User: Which surface of the target does this minibinder cover?

The target is the phosphocarrier protein HPr from Mycoplasmatota: MKQHRFVISSKEGLHARPAAKLSQLASTYQDRIDIIYEDCQMTLKSIIGVMSLGIPEGAEFYIQVEGRNEDEMISRVQNLLLEEGLIE

The starting binder is: PSLDDKIFEAFLAILVRTFPEQNGGRGPAYRPGKELVRDLREAVERGEPLKELRKRARRIVFNPEYAAALKEADRRALEILNQ

Predicted complex (target, then binder):
């Protein structure tokens, strides 16, 4: 299991387009991948689940990966978040 | 309407269709899952802003009783985004 901390740097946050891109990436992963914000834990594979967290600018969240190639999967998530301008 | 709004409206429609009103929209007070959908339906009928409806629906998203509805809404969201 690997867990990685991110901080949202965008005002729009995990809105529909980035949530969908995260969900599509997460859905290629055969094992468990979750997003964690405060006391909420949701599969990263759900577009609406990710959108519903309502993570505000400046807030921290975690991606938790449990399975094969955990480091690679965290790197792919990080690169996507950077590409979408969601983190710095 | 934004893509977020369109996706959320589709989710609301799925929830309302999946859990039709029974006994005048009232269930036992201690069944939070059904109570949440009833309260959401009533808020929609009152014409509450979509922003407030989204807050109400948030608790339904984390309730495992609605996992099938969430999965259908995710498929619909992807369809909306691919148009």
């Amino acid at each position: 299991m690997k867990q990685h901390r991110f901080v949202i740097s965008s005002k729009e946050g995990l809105h529909a387009r980035p949530a969908a891109k995260l969900s599509q990436l997460a859905s290629t992963y055969q094992d468990r991948i979750d997003i964690i914000y405060e006391d909420c834990q949701m599969t990263l594979k759900s577009i609406i689940g990710v959108m519903s967290l309502g993570i505000p600018e400046g807030a921290e969240f975690y991606i938790q990966v449990e399975g094969r190639n955990e480091d690679e999967m965290i790197s792919r998530v990080q690169n996507l978040l950077l590409e979408e301008g969601l983190i710095e | 309407p934004s893509l977020d709004d369109k996706i959320f409206e589709a989710f609301l429609a799925i929830l309302v269709r999946t859990f039709p009103e029974q006994n005048g929209g009232r269930g036992p007070a201690y069944r939070p899952g059904k109570e949440l959908v009833r309260d959401l339906r009533e808020a929609v009928e009152r014409g509450e802003p979509l922003k407030e409806l989204r807050k109400r629906a948030r608790r339904i998203v984390f309730n495992p009783e609605y996992a099938a509805a969430l999965k259908e809404a995710d498929r619909r969201a992807l369809e909306i985004l691919n148009q």

Reply: It covers the target's H15 loop and the helix from A16 to Q24, the strand around C40 and M42, and the largely nonpolar stretch from S46 to L53. Binder helices 1, 3 and 4 face this surface. All structures and binding effects here are model predictions, and experiments might show otherwise.

User: Each variant is compared with the reference, the best design so far. What do the binder replacements A77T and L81Q do?

Reply: Predicted affinity falls sharply. In helix 4, A77 rests against target I47, and L81 against target A16 and R17. The variant cannot be placed reliably on the target. Added polarity may disrupt this packing, though either replacement could be responsible.

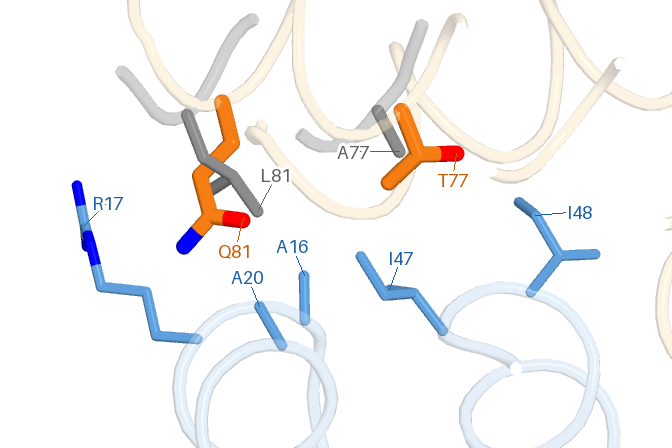
L81Q and A77T near target A16, R17 and I47, with old side chains gray, new ones orange and target residues blue. Each close-up shows one of several predicted models, with close polar atoms joined by dashes; the discussion ignores those that don't recur across predictions.

User: What about L3E with A67E?

Reply: Predicted affinity holds steady, so the reference stays. In helix 1, E3 trades leucine's packing against target R17 for a salt bridge, apparently an even exchange. Position 67 in helix 4 makes no lasting target contact either way.

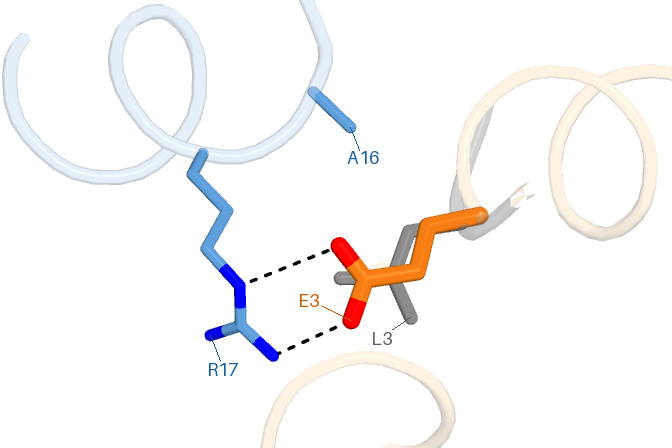
L3E beside target A16 and R17.

User: And D4V, L78I and L81E together?

Reply: They are predicted to diminish binding greatly. In the reference, D4 in helix 1 hydrogen-bonds to the backbone of target A16, L78 in helix 4 meets target Q24 and I47, and L81 meets target A16 and R17. Valine's side chain cannot hydrogen-bond, isoleucine changes the shape and glutamate adds charge, but no dependable complex emerges to show which matters.

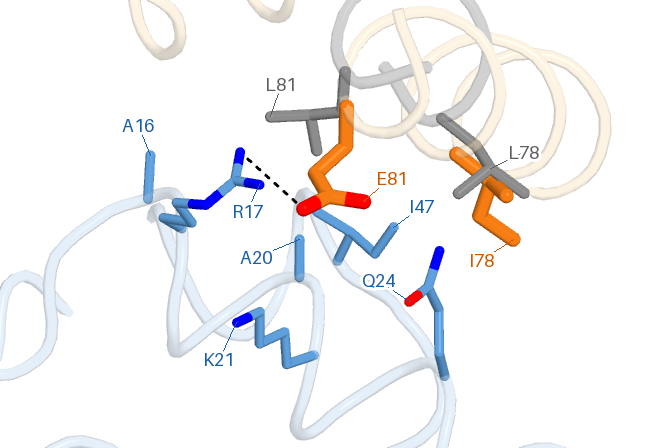
L81E and L78I near target A16, R17, Q24 and I47.

User: How does A73V with L78D fare?

Reply: It underperforms in silico. V73 in helix 4 reaches target I48 better than alanine does, but D78 only grazes target Q24 and I47, and binder L70 loses I48. A short, charged side chain is probably a poor substitute for leucine beside I47.

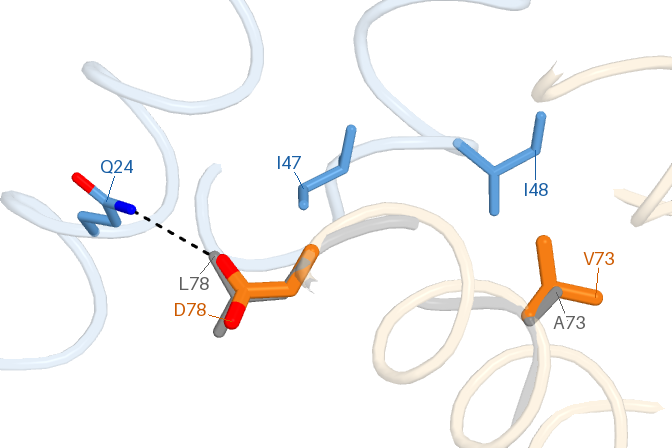
L78D and A73V with target Q24, I47 and I48.

User: What does V61N do alone?

Reply: Predicted affinity falls. V61 in helix 3 lies against target M42, while asparagine finds no stable partner. Binder L3 also loses target R17, and binder L78 loses target Q24. The methionine seems to prefer a nonpolar neighbor.

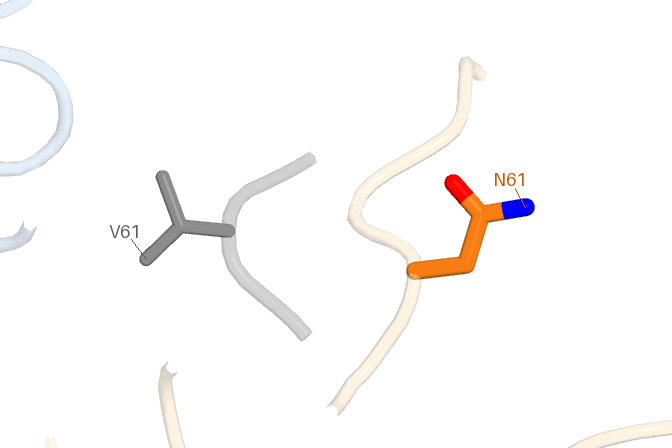
V61N, with the old binder laid onto the new pose and no target residue close enough to draw.

User: And L70T with D74M?

Reply: This variant underperforms severely in silico, with no trustworthy bound arrangement. In the reference's helix 4, L70 covers target I48, while D74 hydrogen-bonds to target S46 and the backbone of I47 and I48. Aspartate suits the exposed backbone NH groups at a helix's start, so losing it is a plausible cause, although the smaller threonine may contribute.

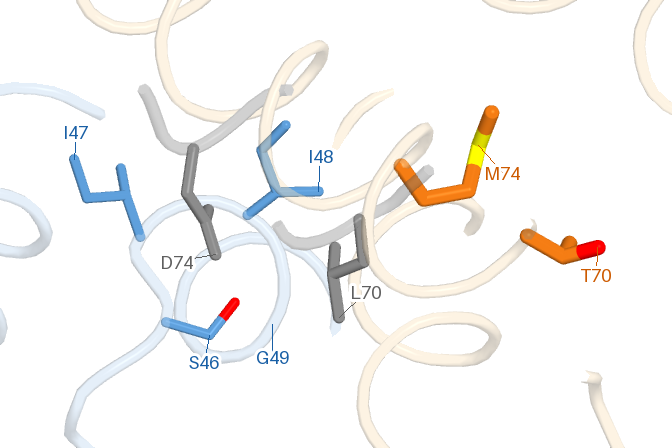
D74M and L70T near target S46, I47 and I48, with the variant laid onto the earlier design's pose.

User: What happens with L12M, N23R and F62K?

Reply: The trio is predicted to boost binding and becomes the reference. M12 and R23 in helix 1, like their predecessors, have no regular target contact. In helix 3, F62 lies against target C40 and M42; K62 keeps M42 and hydrogen-bonds to the backbone of target Q41. Binder R54 gains target S52 and G54, and binder R58 gains M42, while binder L3 loses target R17. Lysine's carbon chain and polar tip may suit this strand, but its share of the gain is not isolated.

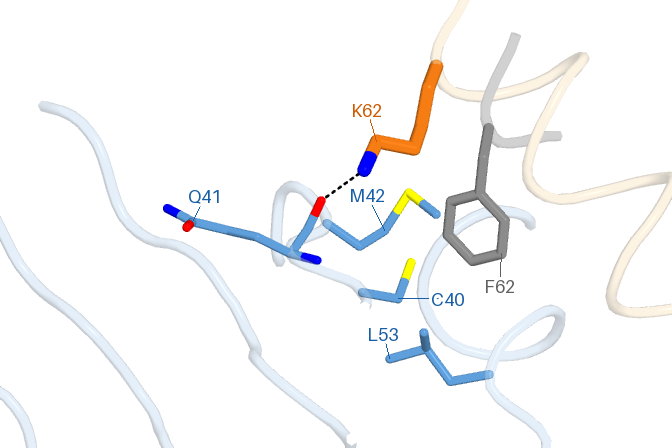
F62K beside target C40, Q41 and M42.

User: How about R58K with A77K?

Reply: Predicted affinity falls steeply, and the variant has no credible placement. R58 in helix 3 spans target C40, M42, S52 and L53, hydrogen-bonding to the backbone of the last two. Lysine keeps that charge, whereas at 77 it puts a long, charged chain where alanine meets target I47. The latter looks more disruptive, though that is an inference.

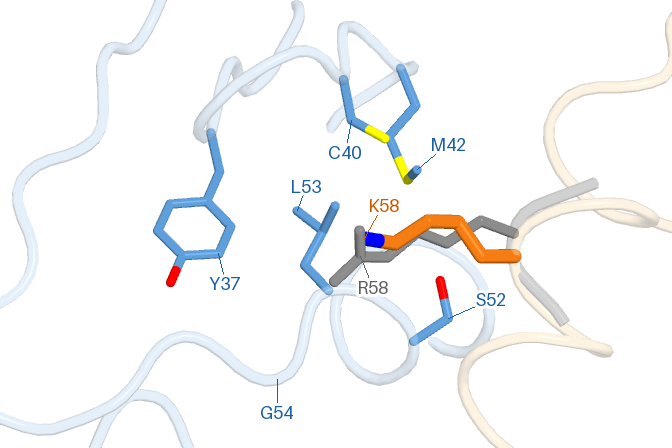
R58K near target C40, M42, S52 and L53.

User: What does D4S do?

Reply: Predicted affinity is essentially unchanged, and the reference stays. D4 touches target H15, A16 and M51 and hydrogen-bonds to the A16 backbone; serine merely brushes A16 and M51. Those aspartate contacts appear dispensable here.

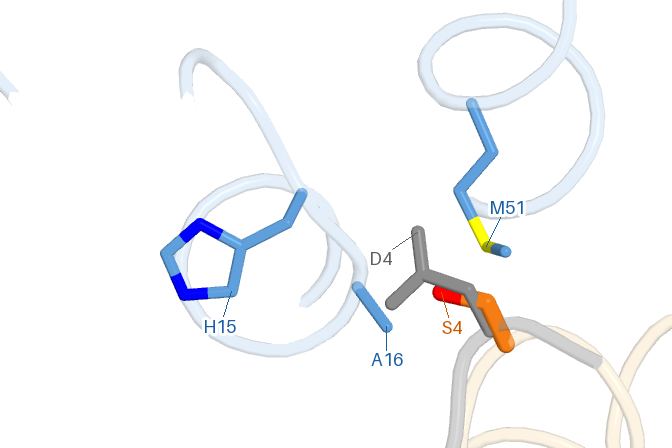
D4S with target H15, A16 and M51.

User: And R54P?

Reply: It is predicted to diminish binding. R54 touches target S52 and G54, while proline meets target C40, S52 and L53. Binder R58, however, loses target M42 and S52, including its hydrogen bond to the S52 backbone. Proline may distort helix 3 and displace that arginine.

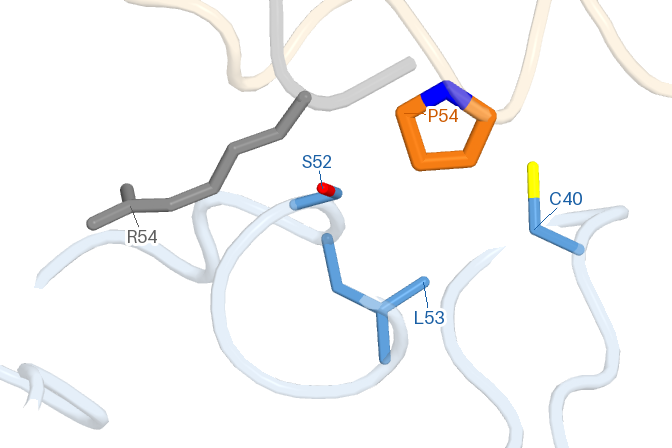
R54P near target C40, S52 and L53, with the old binder laid onto the new pose.

User: What about A57F with R58K?

Reply: The pair performs on a par with the reference in silico and is not kept. Position 57 in helix 3 only skims target S52, with either side chain. K58 retains target C40 and L53 but loses M42, S52 and the backbone hydrogen bonds. New contacts, including binder I7 with target I48 and binder K62 with C40, may compensate. Lysine is thus tolerable at 58 in this setting, which casts more suspicion on A77K earlier.

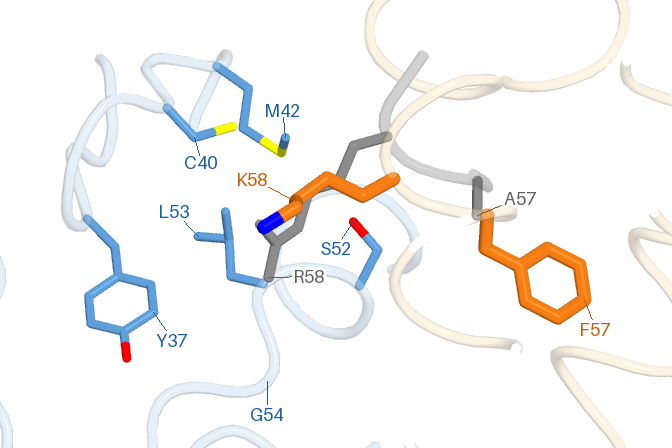
R58K and A57F near target C40, M42, S52 and L53.

User: How do P20A and I80A fare?

Reply: Predicted affinity rises, making this the reference. Neither position, in helices 1 and 4 respectively, holds a target contact before or after. Binder F11 gains target I47 and M51, and binder I7 trades M51 for target A16, while binder D4 loses packing against both A16 and M51. The helices may settle differently, but the contacts do not reveal which replacement helps.

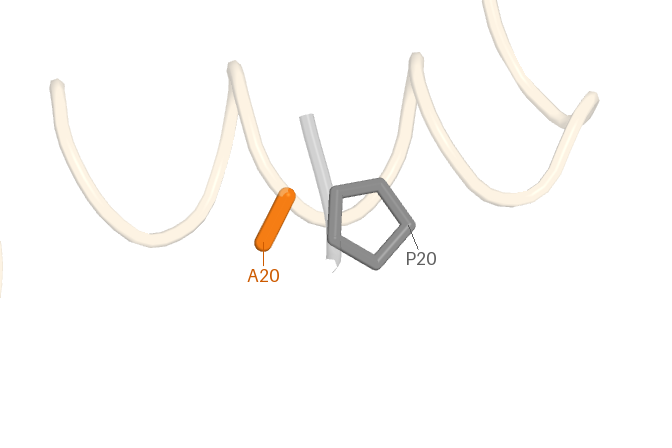
P20A, with the old binder laid onto the new pose and no target residue close enough to draw.

User: And F11Y with R58S?

Reply: Together they are predicted to diminish binding substantially. Y11 in helix 1 keeps phenylalanine's contacts with target I47, I48 and M51, but brings a hydroxyl to that nonpolar patch. S58 hardly reaches target C40, M42 or S52 and loses the backbone hydrogen bond. Either may hurt, and a new hydrogen bond from binder N82 to target R17 does not make up for it.

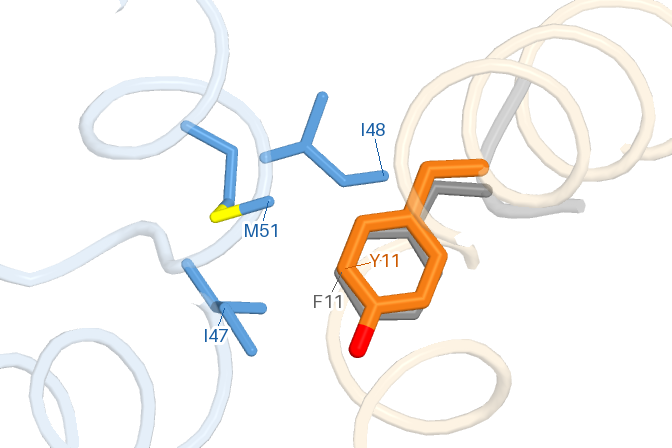
F11Y against target I47, I48 and M51.

User: What about R58N with L70Y?

Reply: Predicted affinity falls a long way. N58 touches target M42 and hydrogen-bonds to target S52, but no longer reaches C40. Y70 meets target S46 instead of I48. Shortening the arginine and uncovering I48 are both plausible costs.

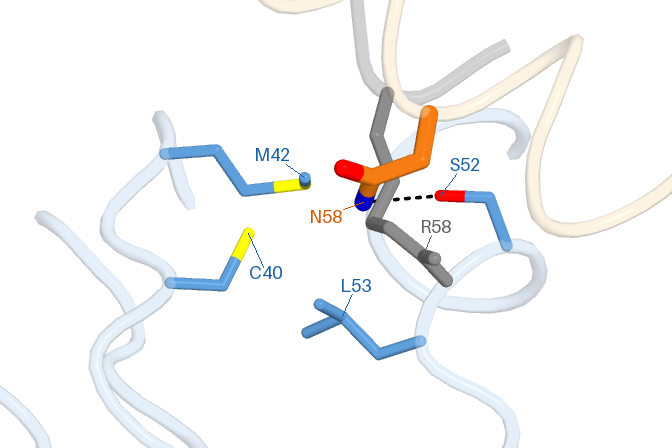
R58N with target C40, M42 and S52.

User: How does R54Q with K62F do?

Reply: It underperforms in silico. Q54 keeps target S52 and adds a hydrogen bond to the backbone of target M51. F62 touches target C40 and M42, both of which binder R58 loses. Phenylalanine may compete with the arginine, consistent with the earlier gain alongside F62K, though neither variant isolates position 62.

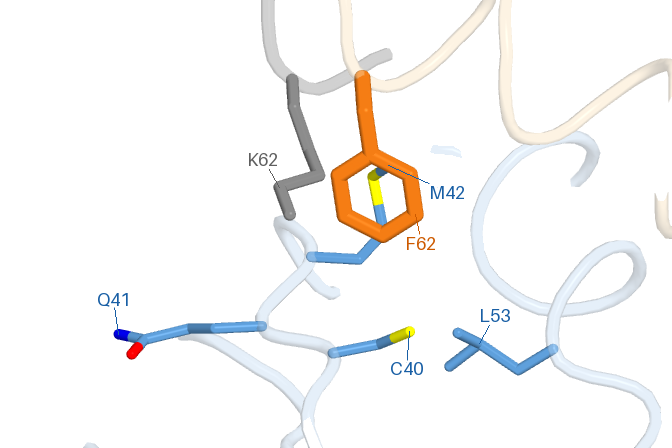
K62F beside target C40, Q41 and M42.

User: And A68S alone?

Reply: It outperforms the reference in silico and takes its place. Position 68 in helix 4 has no persistent target contact as either residue, so the effect is presumably indirect. Binder I7 regains target M51, and binder R54 gains target G54 and a hydrogen bond to the M51 backbone, while binder V61 loses target G49. The contacts do not explain how serine causes this shift.

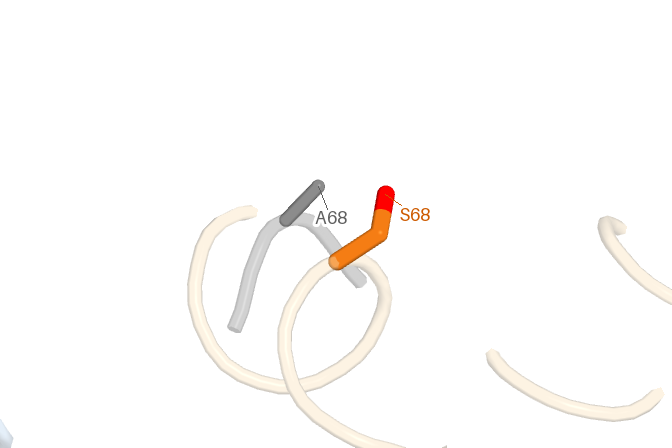
A68S, with no target residue close enough to draw.

User: What do D4E, F11H and R58T do?

Reply: Predicted affinity falls. E4 preserves aspartate's contacts, but the more polar H11 loses target I47, and T58 loses target L53 and the backbone hydrogen bonds to S52 and L53. Binder D74 also loses packing against I47. These losses seem to outweigh a new salt bridge between binder K51 and target E38.

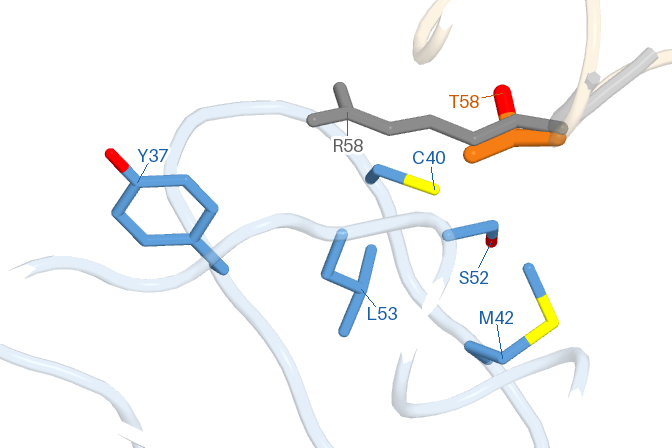
R58T near target C40, M42, S52 and L53.

User: How about L15I, K62E and L81K?

Reply: The variant underperforms by a wide margin in silico. I15 in helix 1 still meets target I48, but E62 loses the hydrogen bond to target Q41 and most contact with M42. K81 lies closer against target A16 and A20 than leucine does, yet brings positive charge near target R17. Repulsion and the weakened strand contact may both contribute.

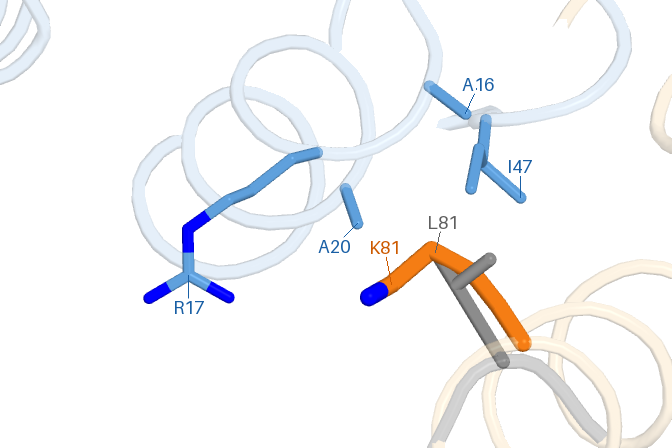
L81K near target A16, R17 and A20.

User: And L15M with A77V?

Reply: Predicted affinity falls markedly. M15 keeps target I48, and V77 touches both I47 and I48, where alanine in this reference touches only I48. Yet binder F11 loses I48, binder I7 loses target M51, and binder R54 loses its hydrogen bond to M51. Extra bulk may push helix 1 aside, although the replacements cannot be separated.

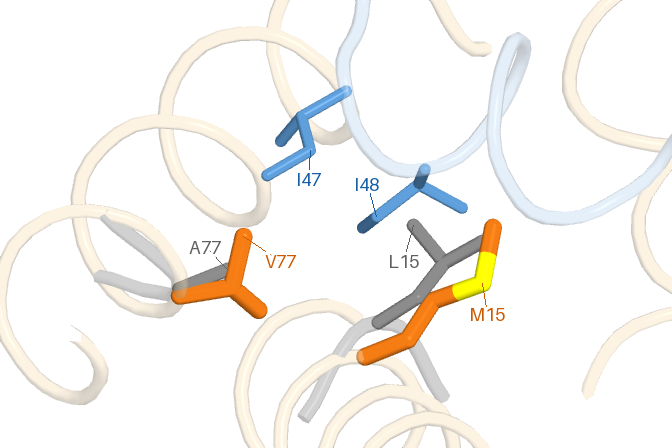
A77V and L15M beside target I47 and I48.

User: Which design comes out best, and what does this target want from a binder?

Reply: The best carries L12M, P20A, N23R, F62K, A68S and I80A. Its predicted affinity is far above the start's, and its interface is modelled with confidence.

Its sequence is: PSLDDKIFEAFMAILVRTFAEQRGGRGPAYRPGKELVRDLREAVERGEPLKELRKRARRIVKNPEYASALKEADRRALEALNQ

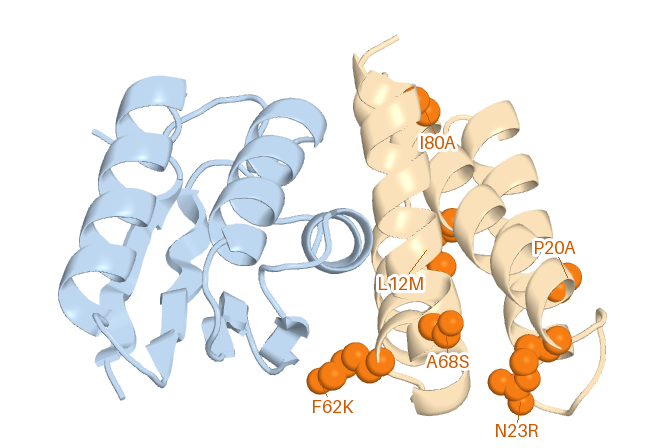
The final complex, with the target pale blue, the binder pale orange and side chains that differ from the start as orange spheres.

The predictions favor nonpolar cover for target I47, I48 and M51, supplied by binder I7, F8, F11, L15, L70 and L78. They also favor alanine at binder 77, since every variant with something larger there fares much worse, though always with another replacement. Binder D74 provides hydrogen bonds to target S46 and the adjoining backbone.

On helix 3, the predictions favor nonpolar V61 against target M42, and long side chains with hydrogen-bond donors at 54, 58 and 62, reaching the backbone of target M51, S52, L53 and Q41. Binder positions 3 and 4 appear more forgiving, and replacements away from the interface can help.

The clearest things to avoid are proline at binder 54 and asparagine at 61. Combined replacements also argue, less directly, against short side chains at 58, added polarity at 11, 78 or 81, negative charge at 62, and giving up L15, L70 or D74.